A histidine, the only one in the target chain, sits in a loop at the site considered here on an mRNA interferase from Microcystis.

Target sequence: MRGDIYLADFNPSRGSEQAGIRPVIIVQHNNIDRFTSTVVVIPLTSNLRRAQIPGTMVIPAGQGGLNQESVALCYQIVVIDRQRLQRQLGTLSSSYLQQLEDVMRYTLDLT

Starting minibinder: SFDFGRTFDSDDEVRAKARELLRRGISGSLALVLLATALALQQDRETGRPPLFTAAPVFRIIREAQQ

Predicted starting complex, target first:
């Protein structure tokens, strides 16, 4: 599950929250899965200007089943109900997952 | 052990729990996951909608508590 990329349903939206079906990366560890119906994810956007913000990572088209170059918004980590997950697009390679984990540590555990 | 069924009635309660977790040596990233998950589940109980919880406010609380 960790490193898998799914389409997730963000409907209905709340105020300024994003709506629609969006790709997400699963980043939750399995130990938490036993206690909750939720999953921790990082949303992806095709808006490449978002890569200028710290706490982001660019993922090339084709990686993880993505149709286009995308930006992982690590600073926008979100907890969603598992029922919001729809179709799996693919899985990040081990090298991209390791890079994502480094960005997450930098974003969440540092300074 | 962490109680995912707990209800937080104010931001101050969340701050207090964040400080407790950090004092116990729990990393900021794990504290974020634990607190955001508990708050997402609380939101589900209060609204009856499948959880969707943006963790940025909890991130700020943890960063402040790490100071």
């Amino acid at each position: 599950m960790r490193g898998d990329i799914y389409l997730a349903d963000f409907n209905p939206s709340r105020g300024s929250e994003q709506a629609g079906i969006r790709p997400v990366i699963i980043v939750q560890h399995n130990n938490i899965d036993r206690f909750t119906s939720t999953v921790v994810v990082i949303p992806l956007t095709s808006n490449l200007r978002r890569a200028q913000i710290p706490g982001t990572m660019v993922i090339p088209a084709g990686q993880g089943g993505l149709n286009q170059e995308s930006v992982a918004l690590c600073y926008q980590i979100v907890v969603i109900d598992r029922q919001r997950l729809q179709r799996q697009l693919g899985t990040l390679s081990s090298s991209y997952l390791q890079q994502l984990e480094d960005v997450m540590r930098y974003t969440l555990d540092l300074t | 052990s962490f109680d995912f069924g707990r209800t937080f009635d104010s931001d101050d309660e969340v701050r207090a729990k964040a400080r407790e977790l950090l004092r116990r040596g729990i990393s900021g990233s794990l504290a974020l996951v634990l607190l955001a998950t508990a708050l997402a589940l609380q939101q589900d109980r209060e609204t009856g909608r499948p959880p969707l919880f943006t963790a940025a406010p909890v991130f700020r609380i943890i960063r402040e508590a790490q100071q």

All structures and binding outcomes are computed, not measured. Each candidate mutates the binder and is compared with the parent sequence, the best design so far.

## Candidate 1: P51A

With P51A, does the binder become less sticky toward the target? No, it is predicted to become far stickier. Alanine keeps this loop's backbone hydrogen bonds to target Asp81 and Arg84 but loses proline's packing against Thr38 and Asp81. Binder Arg63 gains a salt bridge to target Asp109, perhaps because a freer loop lets the binder settle. P51A is kept.

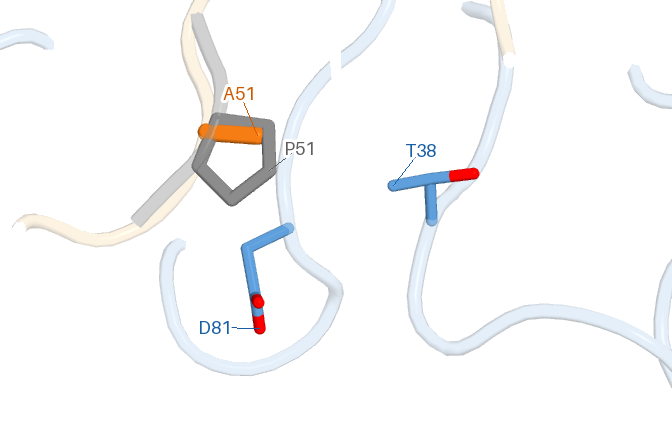
P51A, with the old side chain gray, the new one orange, and target Thr38 and Asp81 blue. Only one of the repeated predictions is pictured each time, with dashes for its possible hydrogen bonds; a bond that most other predictions lack is treated as absent in the text.

## Candidate 2: F4S

Does F4S render the binder less effective? Yes, predicted binding weakens. In its loop, binder Phe4 rests against target Phe35 and Thr36. Serine, probably too small, makes no lasting contact, and binder Arg63 loses its salt bridge.

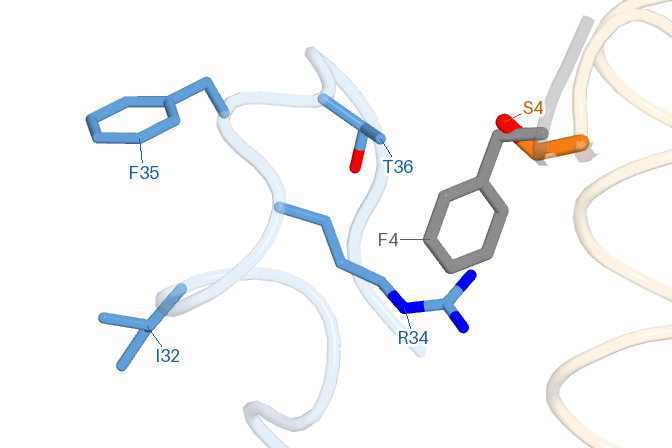
F4S with target Ile32, Phe35 and Thr36.

## Candidate 3: V33Q

Does V33Q leave binding unchanged? No, predicted binding rises sharply. On binder helix 2, valine touches only target Ile32. Glutamine also reaches target Gln28, His29 and Val40, and hydrogen-bonds to the backbone of Val27 and His29. Its length and polar tip apparently suit this spot. V33Q is kept.

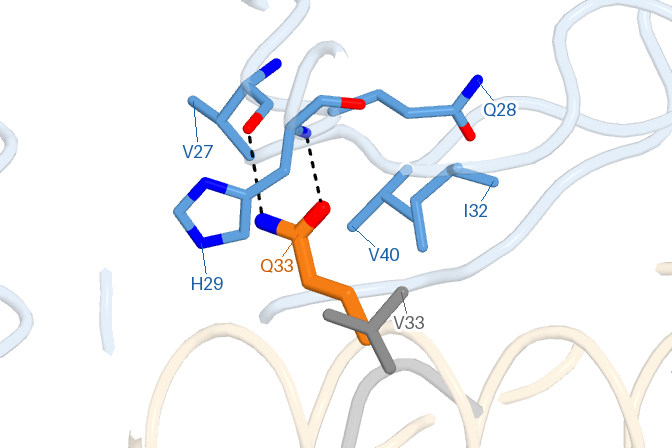
V33Q with target Val27, His29 and Ile32.

## Candidate 4: I62E+Q66M

Is the binder less sticky with I62E+Q66M? Yes, it is predicted to be much less so. On helix 3, binder Ile62 lies against target Leu110, and binder Gln66 hydrogen-bonds to target Thr111. The candidate cannot be placed reliably. Charge beside a leucine may be costly, but either mutation could be responsible.

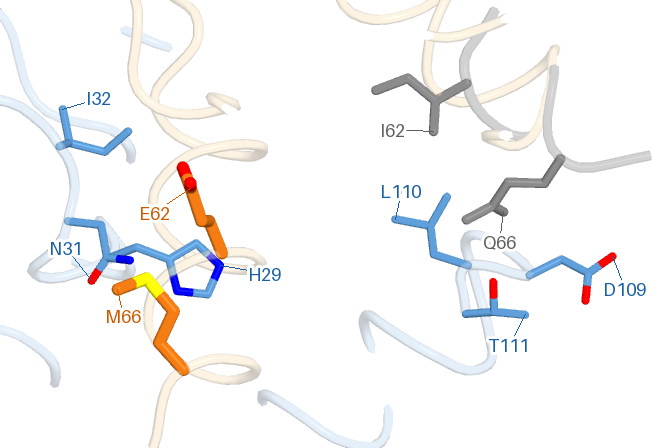
I62E+Q66M laid onto the parent pose, with target Leu110 and Thr111.

## Candidate 5: T37L

Does T37L make the binder less effective? Yes, computed binding is far weaker. From helix 2, binder Thr37 only grazes the target. Leucine presses against target Ile32, Thr38, Val40 and Val79, while binder Leu41 loses target Thr38, which suggests crowding.

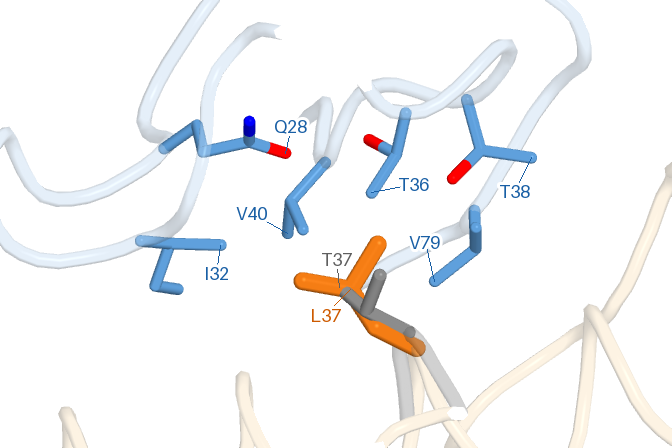
T37L with target Ile32, Thr38, Val40 and Val79.

## Candidate 6: G28N+Q33N

Is binding unchanged by G28N+Q33N? No, predicted binding falls steeply. Binder position 28 loses its backbone hydrogen bond to target Thr111. Binder Asn33, one carbon shorter than glutamine, retains target His29 and Ile32 but loses Val27, Gln28 and Val40. Either helix 2 mutation could explain the fall.

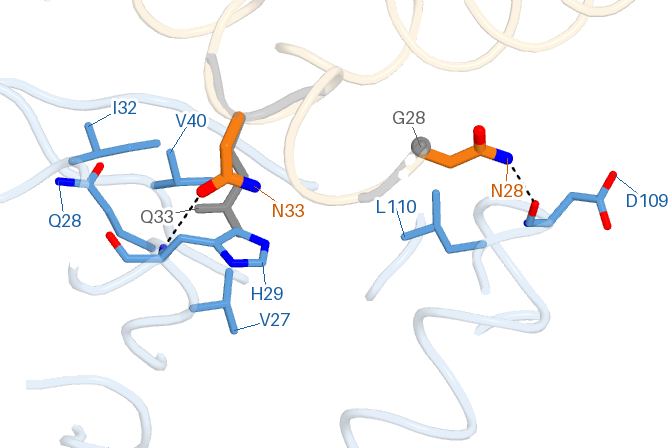
G28N+Q33N with target Val27, His29, Asp109 and Leu110.

## Candidate 7: D44E

With D44E, does the binder become less sticky? No, it is modelled as stickier. Both side chains put a negative charge from helix 2 near the likewise negative target Asp81, so the contacts do not explain the gain. D44E is kept.

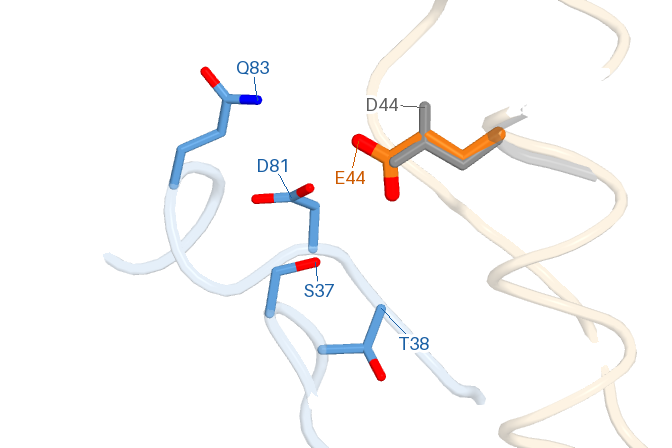
D44E with target Ser37, Asp81 and Gln83.

## Candidate 8: A40F+I62Y

Does A40F+I62Y render the binder less effective? Yes, far less, by prediction. Binder Phe40 adds target Thr38 to alanine's contact with Val79, and binder Tyr62 adds target Leu108 to Leu110. However, the pose shifts, and binder Leu41 and Pro50 lose packing. One or both rings may be too bulky.

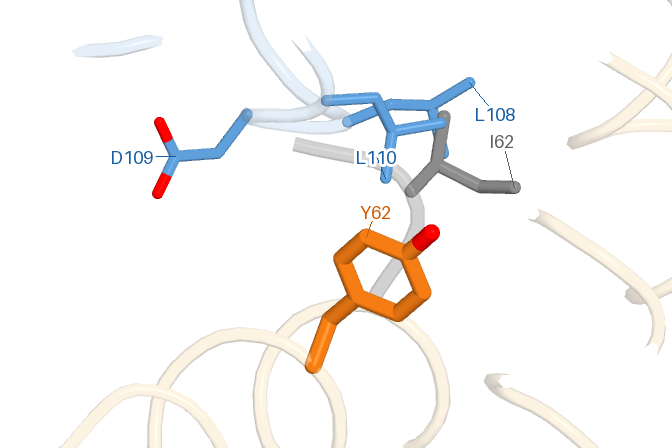
I62Y, with the old binder laid onto the new pose, beside target Leu108 and Leu110.

## Candidate 9: A56L

Does A56L leave binding unchanged? Yes, predicted binding is about the same. Binder Ala56, on helix 3, has no stable partner, and leucine merely brushes target Tyr75 and Ile77. Binder Ser29 loses its hydrogen bond to target His29. The parent sequence stays.

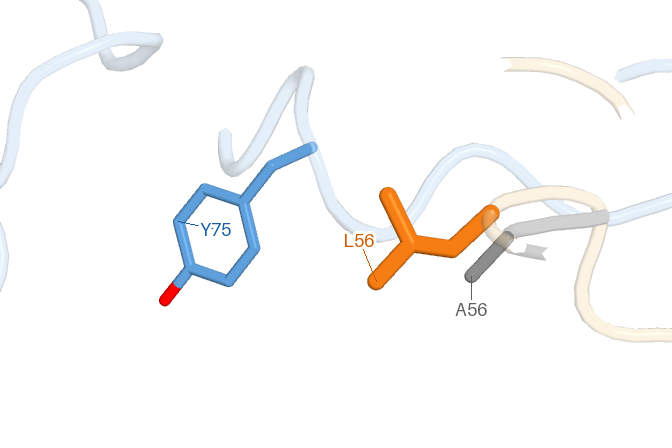
A56L with target Tyr75.

## Candidate 10: L30F+T54S

Is the binder less sticky with L30F+T54S? No, it is computed to be about equally sticky. On helix 2, binder Phe30 adds target Asn31 to leucine's contacts with His29 and Ile32, while binder Ser29 loses its hydrogen bond. On the binder's strand, serine skims target Ile77 and Val78 as threonine does. Neither mutation is kept.

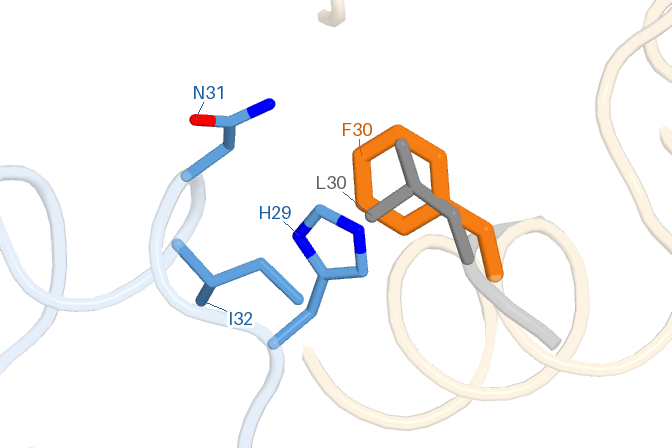
L30F with target His29, Asn31 and Ile32.

## Candidate 11: L30I+L52Q

Does L30I+L52Q make the binder less effective? No, it is predicted to be similarly effective. Binder Ile30 keeps target His29 but loses Ile32. On the strand, binder Gln52 keeps target Phe10 and trades packing against Arg84 for a hydrogen bond to the Gln18 backbone. Gains and losses may cancel, and the parent sequence stays.

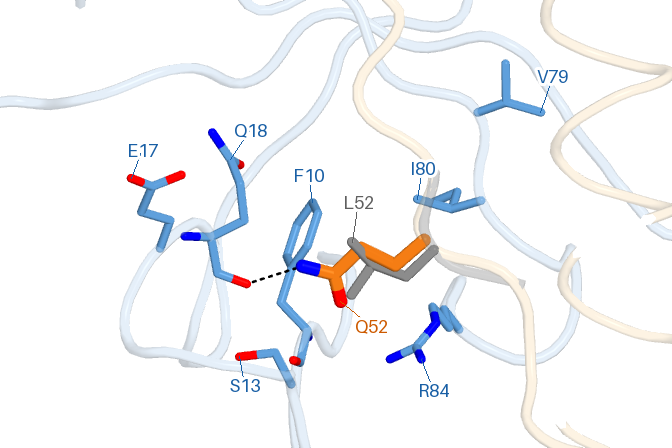
L52Q with target Phe10, Gln18 and Arg84.

## Candidate 12: S29N

Is binding unchanged by S29N? Yes, modelled binding is roughly level. This helix 2 position swaps a hydrogen bond to target His29 for packing against Leu108 and a backbone hydrogen bond with Asp109. Binder Glu44 and Arg63 gain contacts while Phe4 and Leu41 lose some, apparently an even trade. S29N is not kept.

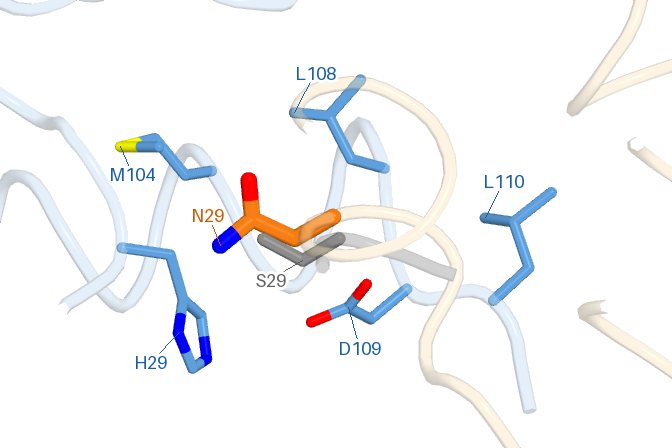
S29N with target His29, Leu108 and Asp109.

## Candidate 13: F59E+Q66Y

With F59E+Q66Y, does the binder become less sticky? Yes, far less, by prediction. In the parent sequence, binder Phe59 and Gln66 rest against target Leu108 and Leu110 respectively. No dependable pose emerges for the candidate. Glutamate plausibly suits this hydrophobic patch poorly, though its effect is not isolated.

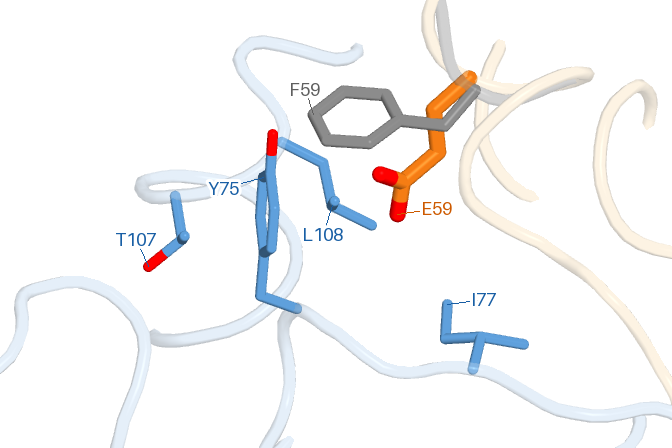
F59E laid onto the parent pose, with target Ile77 and Leu108.

## Candidate 14: L32A+A56L

Does L32A+A56L render the binder less effective? No, it is predicted to be more effective. On helix 2, binder Ala32 gives up most of leucine's contact with target Leu108 and Leu110. Binder Leu56 now meets target Tyr75, and binder Phe59 gains target Ile77 and Leu110. Since A56L alone changes little, L32A seems to contribute, alone or with it, perhaps by making room for helix 3. Both are kept.

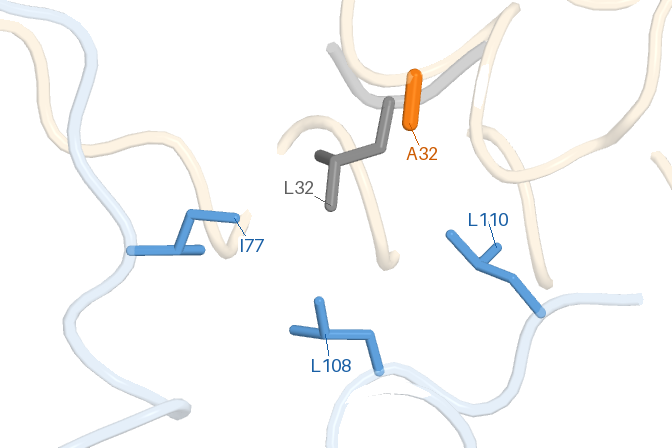
L32A with target Ile77, Leu108 and Leu110.

## Candidate 15: A51G+F53E

Does A51G+F53E leave binding unchanged? No, computed binding drops sharply. Backbone pairing with target Asp81 and Val79 survives, but binder Gly51 loses the hydrogen bond to target Arg84, and binder Pro50 loses target Gln83. A floppier loop, a newly charged strand, or both may be responsible.

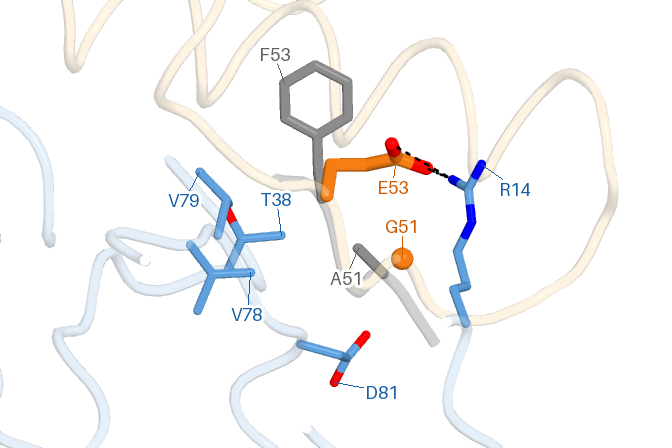
A51G+F53E with target Arg14, Val79 and Asp81.

## Candidate 16: Q33F

Is the binder less sticky with Q33F? Yes, it is expected to be much less sticky. Phenylalanine contacts target Val27, Val40, Ile77 and Met104 but cannot make glutamine's hydrogen bonds to the Val27 and His29 backbone. Hydrophobic contact apparently cannot replace them.

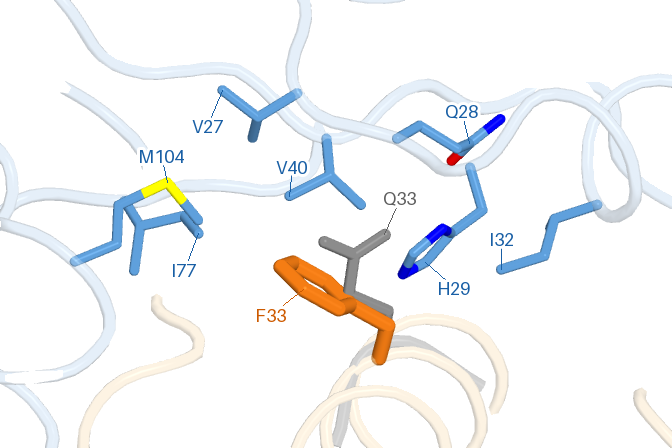
Q33F with target Val27, His29, Val40 and Met104.

## Candidate 17: R63V

Does R63V make the binder less effective? No, it is modelled as about equally effective. On helix 3, valine still touches target Asp109 but lacks arginine's salt bridge, which therefore seems dispensable. The parent sequence stays.

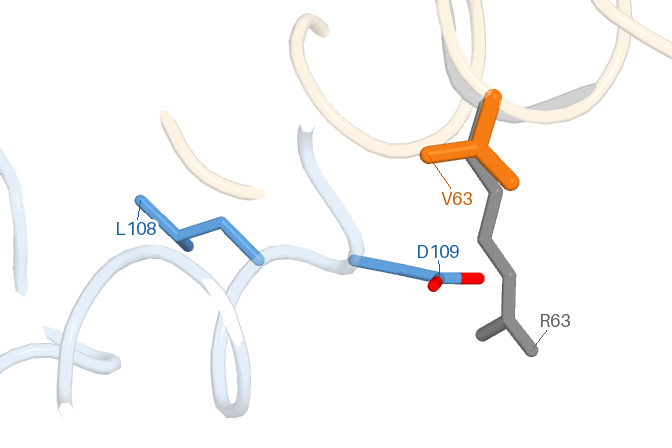
R63V with target Leu108 and Asp109.

## Candidate 18: L41Y+F53W

Is binding unchanged by L41Y+F53W? Yes, predicted binding is much the same. On helix 2, binder Tyr41 keeps target Thr38, adds Thr36 and hydrogen-bonds to Ser37. Binder Trp53 preserves backbone pairing with target Val79. The extra contacts bring no evident benefit, and neither mutation is kept.

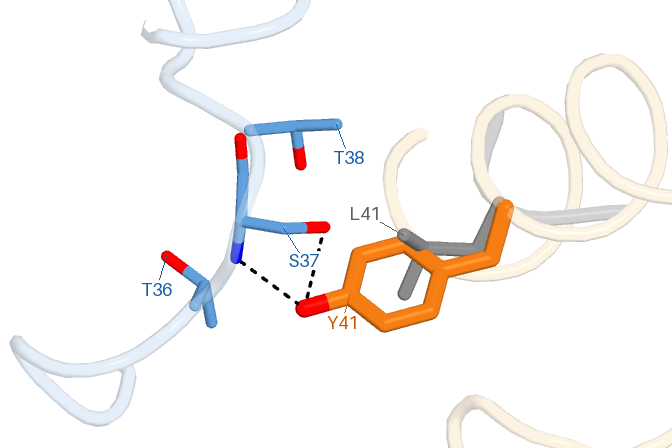
L41Y with target Thr36, Ser37 and Thr38.

## What the predictions favor

The best design is candidate 14, carrying L32A+V33Q+D44E+P51A+A56L, and it is predicted to bind far better than the start.

Final sequence: SFDFGRTFDSDDEVRAKARELLRRGISGSLAAQLLATALALQQERETGRPALFTALPVFRIIREAQQ

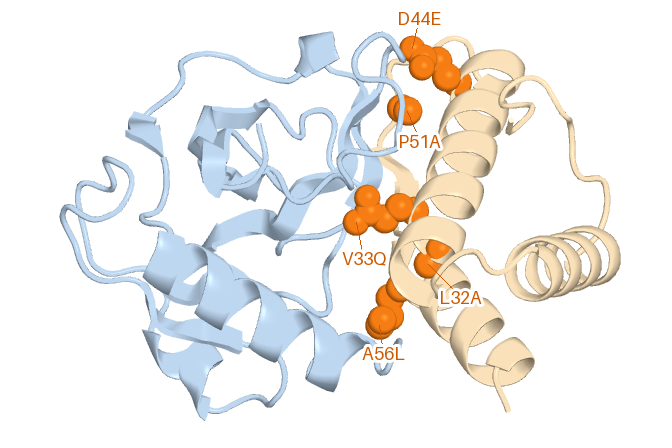
The final complex, with the target pale blue, the binder pale orange and the mutated side chains as orange spheres.

The predictions favor glutamine at binder position 33, where it reaches the backbone of target Val27 and His29. Binder positions 51, 53 and 55 pair through their backbones with target Asp81, Val79 and Ile77, with alanine preferred over proline at 51 and an aromatic residue accepted at 53. Hydrophobic binder residues Leu56, Phe59 and Ile62 cover target Tyr75, Ile77, Leu108 and Leu110, accompanied by a small side chain at binder position 32. Phenylalanine is favored at binder position 4 and glutamate at 44, while 29, 30, 41, 52, 54 and 63 tolerate the mutations tried.

The predictions argue against serine at binder position 4, phenylalanine at 33 and leucine at 37. Less certainly, because the evidence comes from paired mutations, they also disfavor asparagine at 28 or 33, glycine at 51, glutamate at 53, 59 or 62, and large rings at 40 or 62.